Shaping a nanobody against the antitoxin HigA

A phenylalanine on one of the target's helices lay at the centre of this binding site, with nanobody side chains gathered around its ring. The target was a HigA family addiction module antitoxin from Enterobacteriaceae.

Target sequence: MTEVYTPPAHPGEALGYELFRRGLSQAEAARLLGISAGILGRIMRETAGIAPTVAHRLELAGVGKAAEWLAMQNAFDLWRASFLNYSDVQPFPPRDVPARDVDRSE

Starting nanobody sequence: QVQLQESGGGLVQAGGSLRLSCAASGSTGNIRVMGWYRQAPGKEREFVAAITGRGKKEYADSVKGRFTISRDNAKNTVYLQMNSLKPEDTAVYYCAVLDLTEDSTIYWGQGTQVTVSS

Structure prediction before any mutation:
Amino acid sequence: MTEVYTPPAHPGEALGYELFRRGLSQAEAARLLGISAGILGRIMRETAGIAPTVAHRLELAGVGKAAEWLAMQNAFDLWRASFLNYSDVQPFPPRDVPARDVDRSE
Amino acid sequence: QVQLQESGGGLVQAGGSLRLSCAASGSTGNIRVMGWYRQAPGKEREFVAAITGRGKKEYADSVKGRFTISRDNAKNTVYLQMNSLKPEDTAVYYCAVLDLTEDSTIYWGQGTQVTVSS
């Protein structure tokens, strides 16, 4: 149902660019971020997503904004989810918007 | 390991053009980013342009609109088309790649001189 014409990139692509632009190896970047090289490596290889804690660490290290990192992750996750089976979903009935009826008459 | 072979540098007059090439060889299956840096005499090495495996291109502000980066994924080769060259573009240009092995590392070429005369 959602029309996704261009696949969103996994945040690992943007992270790879940030390391490249700054001349950082994975090991150096992991040390500066205070996370394991394994966690960083999985994000870079696009086999794990960016958790909110990593997004905050990137912002604190001067690399983008946490909200922007998470927005990339959300877009990627939504796109990936669009390939799953949702045939069990039924539409809600159309919304009726009754007159505002916050007053109760006895 | 990744080995980088640069070519295409030289002497050119202001307003002219050059095309740099850099071929990567060795264990190239995990190259994520390819690009170019440059270093003028007495200056720090600075970023020029990069291209990702998906083809996203980024440029330093000083070269936007004059330089174009491109990549041939089948040959693991990155190109830098440099147009409207200025004397300020004179530098040693280094090819660089970010490779995603277990320890992910940046590999550097030996550099190629570009000299722009006025």

Residues are numbered sequentially along each chain, not by an antibody scheme. All structures and binding outcomes here were computed, and none had experimental support.

That phenylalanine, target F20, was surrounded by binder V33, Y37, F47, A50, A96 and L98. On one side, the binder's CDR2 loop met target E13 and Y17. On the other, CDR3 reached target G23, L24, Q26, M44 and R45. The starting nanobody served as the current lead until a variant improved on it, and each variant was built from the lead of the moment.

With A50→T swapped in, the nanobody ended up a far weaker predicted binder. The alanine's methyl group had rested against target Y17 and F20, and with threonine no reliable complex could be modelled. A branched, partly polar side chain probably did not fit beside the two rings. A50 was kept.

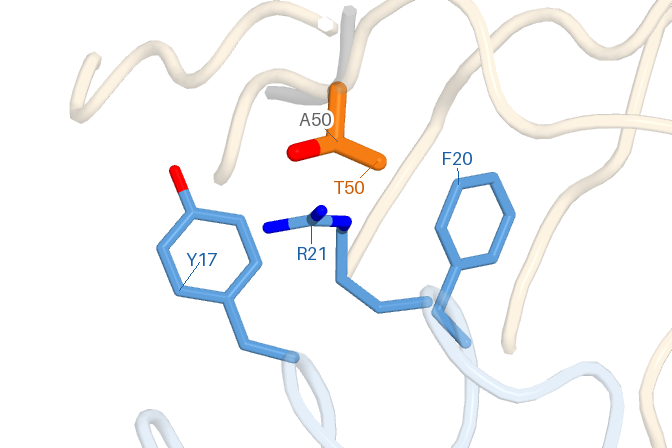
Binder mutation A50→T near target Y17, F20 and R21, with the old side chain in gray, the new one in orange and target residues in blue. In every panel, a dashed line is a polar contact in that particular model; the text goes by what most predictions agree on, which may be fewer bonds.

Predicted affinity after T52→S + I106→L stood below that of the current lead. Serine kept the threonine's hydrogen bond to target E13 and added bonds and packing with Y17. Nearby, binder V33 and K56 gained contacts, while R54 stopped packing against target E13. At position 106, leucine still touched target G23 but exchanged L24 for F20. Losing L24 may have outweighed the gains, although the two mutations could not be judged separately. Neither was kept.

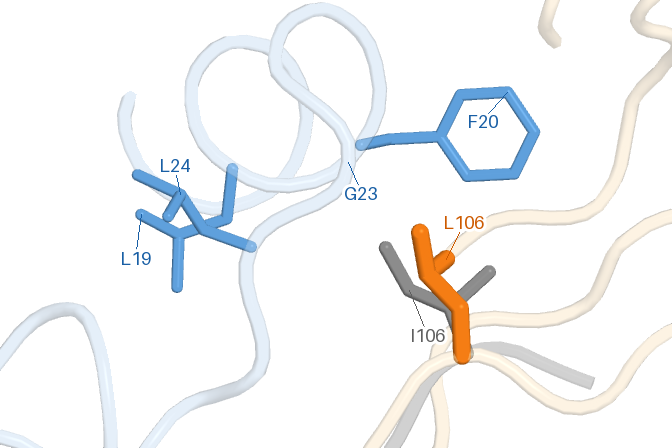
Binder mutation I106→L beside target L19, F20, G23 and L24.

R32→H + V33→R, compared with the current lead, produced roughly equivalent modelled binding. Histidine preserved the hydrogen bond to the backbone of target M44 and packed against that residue, but gave up the salt bridge to E46. The long arginine at 33 still lay against target G16 and F20, reached Y17 and bonded to the backbone of E13 and G16. Target E13 traded binder T52 for a salt bridge with K56, and target Y17 lost touch with binder A50. Gains and losses apparently cancelled, and the lead was unchanged.

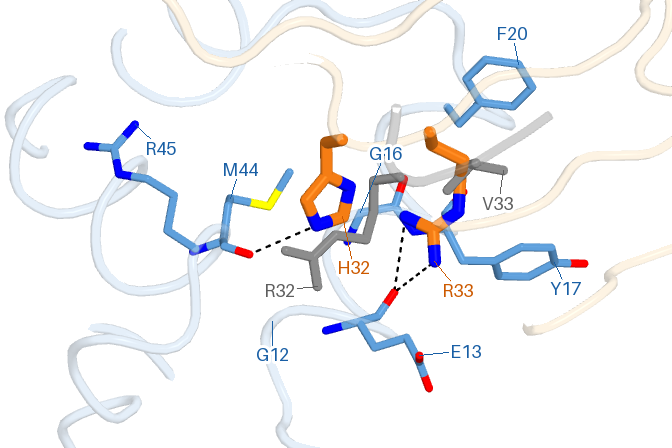
Binder mutations R32→H + V33→R with target E13, G16, Y17, F20 and M44.

The computed outcome of S104→G against the current lead was positive for binding. Serine had packed against target Q26 and hydrogen-bonded to it, alongside a bond between the two backbones. Glycine retained only the backbone bond, so the contacts alone did not explain the gain. Having no side chain, it may have let CDR3 make that bond with less strain. This variant became the current lead.

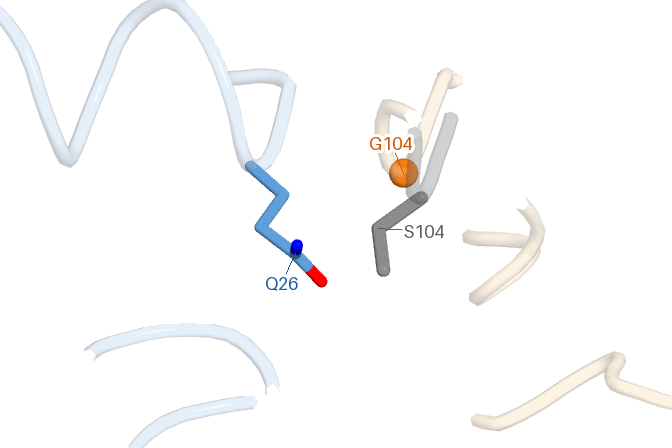
Binder mutation S104→G next to target Q26.

The complex bearing T52→H + G104→Q was predicted to be far looser than that of the current lead. Threonine had bonded to target E13 and glycine to the backbone of Q26, but the variant found no dependable binding position. Both mutations added bulk at points of contact, and either could have been responsible. Both were dropped.

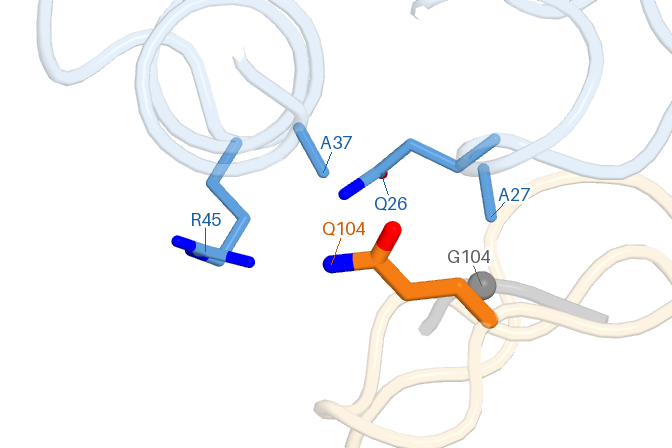
Binder mutation G104→Q with target Q26, A27, A37 and R45.

Swapping in V33→L + G35→I left a much weaker binder in the predictions. Valine had lain against target G16 and F20, while G35 only grazed F20. The modelled complex was too uncertain to supply new contacts. One plausible reading was that the glycine left room for the phenylalanine ring and larger side chains took that room away. The lead stayed as it was.

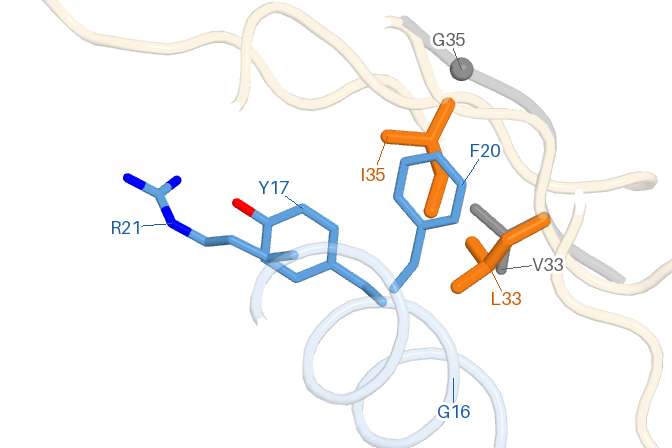
Binder mutations V33→L + G35→I, laid onto the earlier design's pose, with target G16, Y17, F20 and R21.

Computed affinity after T52→V + T101→S rose above that of the current lead. Valine has nearly the shape of threonine, with a methyl in place of the hydroxyl. It lost the hydrogen bond to target E13 but packed against both E13 and Y17, suggesting that a nonpolar surface suited this spot. Binder R54 also shifted, leaving its salt bridge with target E46 for contacts with A9 and the backbone of P7. S101 brushed target R45, where threonine had made no lasting contact. Valine looked the likelier cause, though it was not tested alone, and both mutations were carried forward.

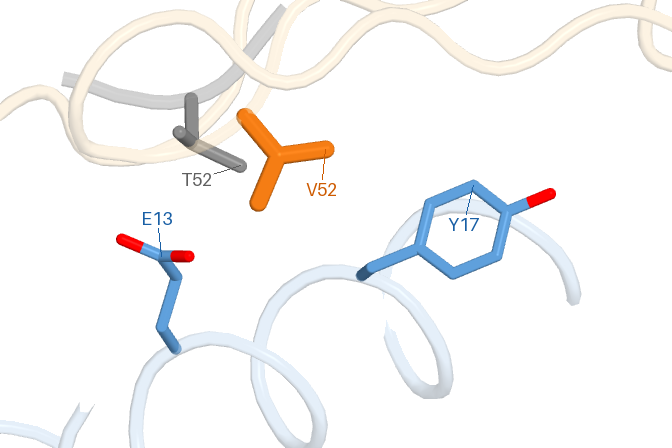
Binder mutation T52→V beside target E13 and Y17.

Relative to the current lead, G35→Y + G104→N produced far looser predicted binding. One glycine had sat at the edge of target F20 and the other had paired with the backbone of Q26. No credible bound arrangement emerged once they were replaced. Tyrosine may have crowded F20, or asparagine may have disturbed the CDR3 backbone, and this pair could not distinguish the two. Both glycines remained.

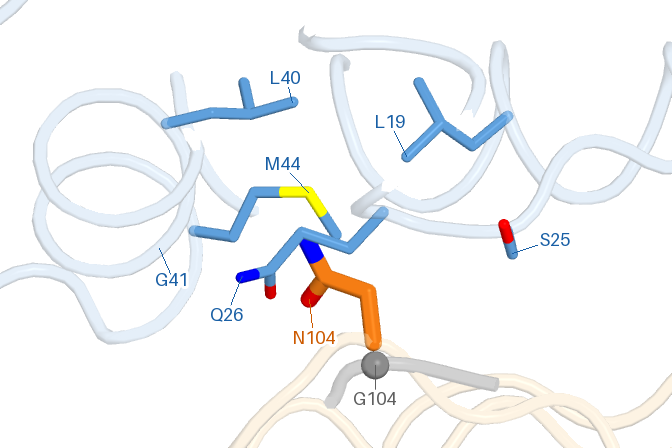
Binder mutation G104→N, laid onto the earlier design's pose, near target L19, S25, Q26 and M44.

Against the current lead, R54→S + E58→F was computed to be positive for binding. Arginine had reached target P7 and A9 and formed a salt bridge with E13. Serine surrendered these, keeping a backbone hydrogen bond to E13 and adding one from its side chain. At 58, phenylalanine packed against target Y17 as glutamate had, while binder V52 lost its contact with that tyrosine. An aromatic ring is plausibly a better neighbour for Y17 than a carboxylate, which is costly to shield from water, but the credit could not be divided. Both mutations entered the current lead.

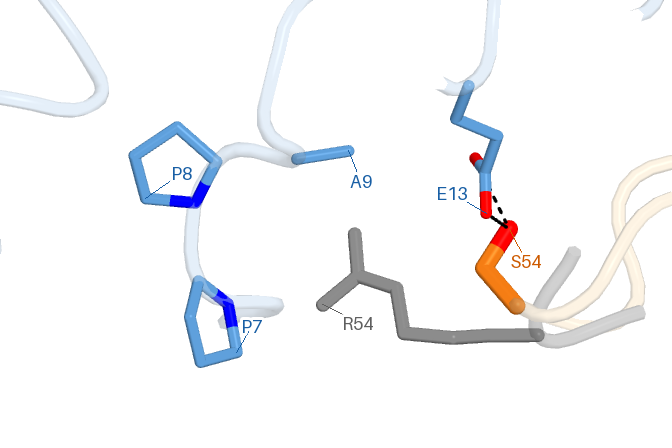
Binder mutation R54→S with target P7, P8, A9 and E13.

The complex carrying F58→Y + S101→N was expected to be about as tight as that of the current lead. Tyrosine lay against target Y17 just as phenylalanine had, with no new hydrogen bond from its hydroxyl. Asparagine only skimmed target R45, from a position where serine by then had no stable partner. Either ring seemed to serve at 58, and the lead was retained.

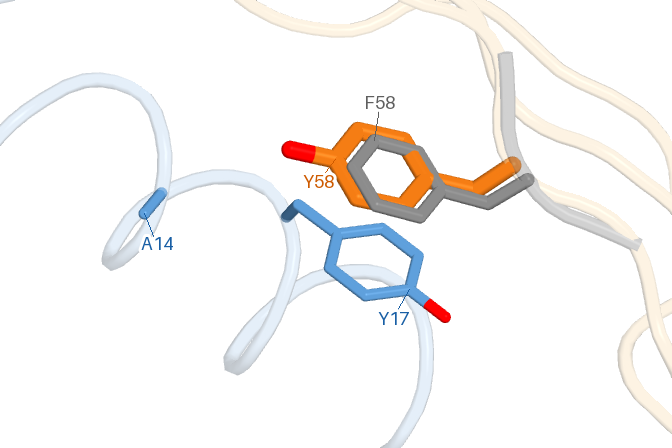
Binder mutation F58→Y near target A14 and Y17.

With A96→E in place, the nanobody came out a far weaker binder by prediction. The alanine had sat directly against target F20, and the glutamate variant gave no trustworthy complex. A longer, charged side chain probably both crowded the ring and lost favourable contact with water. The mutation was discarded.

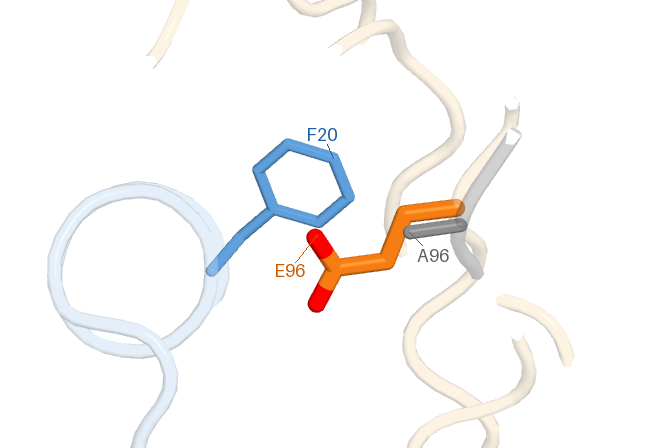
Binder mutation A96→E next to target F20.

Modelled affinity after I106→V fell below that of the current lead. Isoleucine had packed against target G23 and L24, whereas valine, one carbon smaller, scarcely reached L24. The position appeared to need isoleucine's reach and shape, a reading that also fitted the earlier leucine variant's loss of L24. I106 stayed.

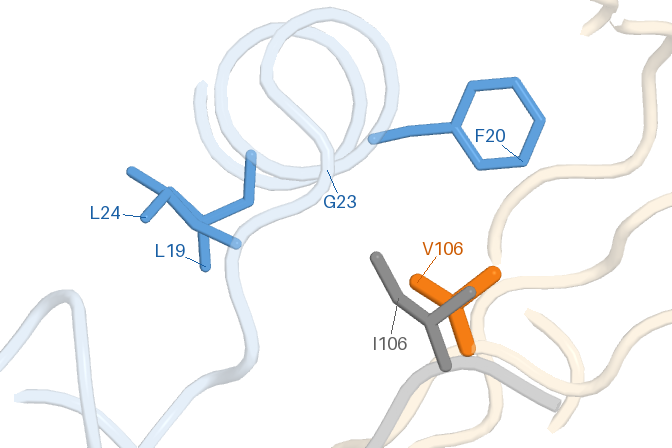
Binder mutation I106→V with target L19, F20, G23 and L24.

G53→H + D103→Y, set beside the current lead, produced much the same predicted binding. Before and after, position 53 made only glancing contact with target E13, as did position 103 with Q26 and A27. Both probably lay at the rim, where a large ring could be accommodated without contributing much. Neither mutation was adopted.

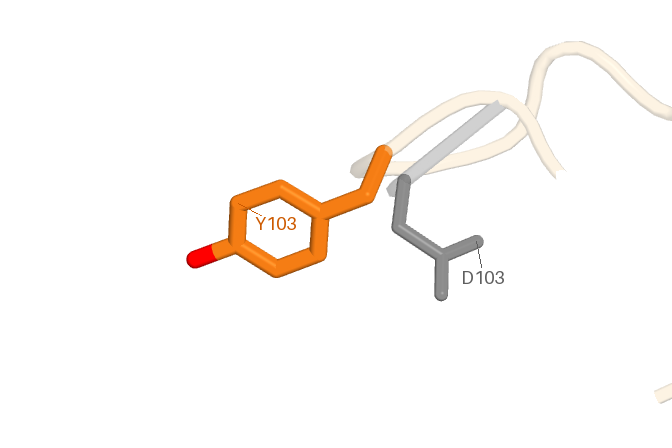
Binder mutation D103→Y, with no target residue close enough to be drawn.

The computed result of V52→T + G104→S against the current lead was negative for binding. These mutations restored two starting residues, and with them the side-chain hydrogen bonds to target E13 and Q26. The decline agreed with the earlier gains in the opposite direction, without showing how much each position mattered. An interface hydrogen bond replaces bonds to water, so it need not bring a net benefit. V52 and G104 were kept.

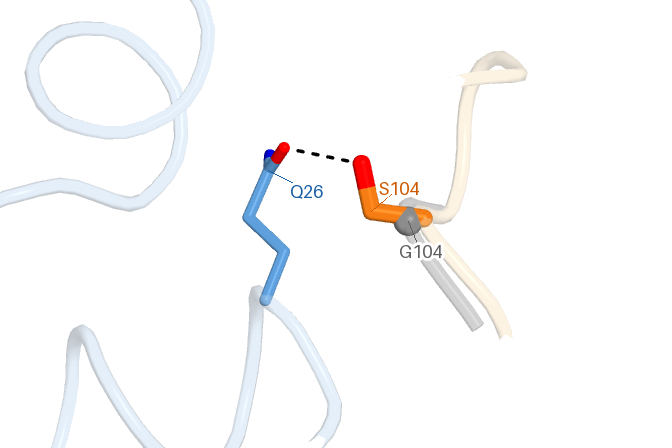
Binder mutation G104→S beside target Q26.

The complex bearing L100→Y was predicted to be looser than that of the current lead. Both residues packed against target M44 and R45, but the backbone hydrogen bond from position 100 to R45 disappeared with tyrosine. The larger, stiffer side chain may have nudged the loop out of register. Leucine was retained.

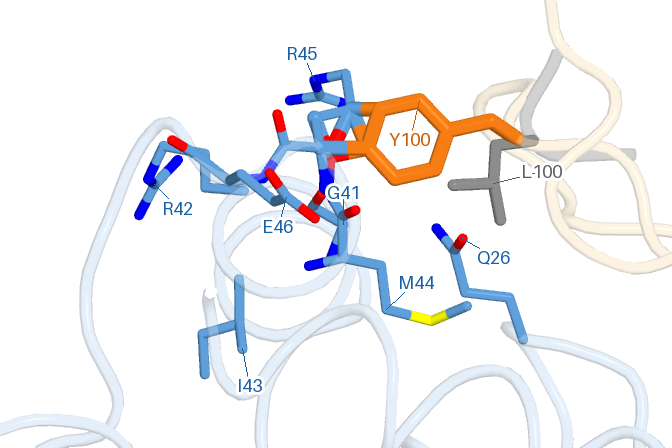
Binder mutation L100→Y with target Q26 and the stretch from G41 to E46.

Swapping in A50→G + S101→R gave a weaker predicted binder. Glycine lost the alanine's packing against target Y17 and was left with only a faint touch on F20. Neither serine nor arginine at 101 held a consistent contact, so the missing methyl group was the more probable cause, though it was not isolated. Both mutations were rejected.

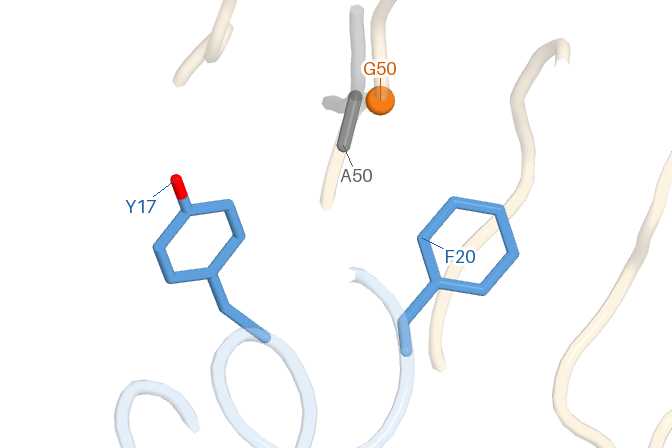
Binder mutation A50→G near target Y17 and F20.

The best design overall carried T52→V + R54→S + E58→F + T101→S + S104→G. It was predicted to bind far better than the starting nanobody, and its interface was modelled with confidence.

Final nanobody sequence: QVQLQESGGGLVQAGGSLRLSCAASGSTGNIRVMGWYRQAPGKEREFVAAIVGSGKKFYADSVKGRFTISRDNAKNTVYLQMNSLKPEDTAVYYCAVLDLSEDGTIYWGQGTQVTVSS

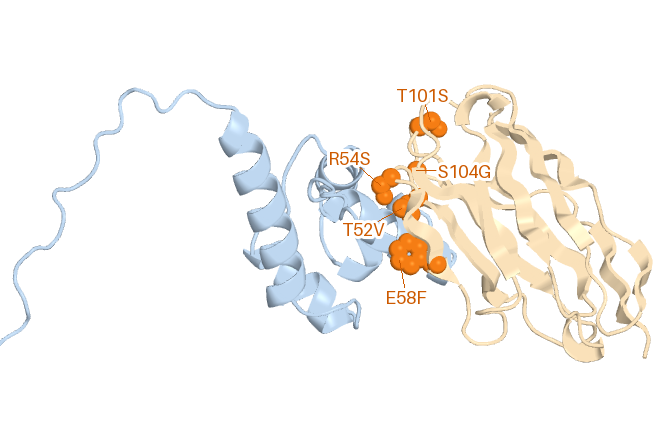
The whole final complex, with the target in pale blue, the binder in pale orange and side chains that differ from the start as orange spheres.

Above all, the predictions favoured a close-fitting, nonpolar pocket for target F20, lined by binder V33, Y37, F47, A50 and A96, with L98 alongside on target G16. Y37, which also bonded to the target backbone, was never varied, nor were F47 and L98. Alanine appeared the best fit at 50, where threonine was very costly and glycine appeared in a weaker variant. Glutamate at 96 was strongly disfavoured, as were both variants that included a bulky residue at 35.

Facing target E13 and Y17, the predictions favoured a combination of valine at binder position 52, serine at 54 and an aromatic ring at 58, although these arrived through paired mutations. In CDR3 they favoured leucine at 100 against target M44 and R45, glycine at 104 for the backbone bond to Q26, and isoleucine at 106 against G23 and L24. Binder positions 53, 101 and 103 contributed little contact and looked more permissive. The changes to avoid were those that crowded or charged the floor of the F20 pocket, gave position 104 a side chain, or sacrificed the contact with target L24 or the backbone bond to R45.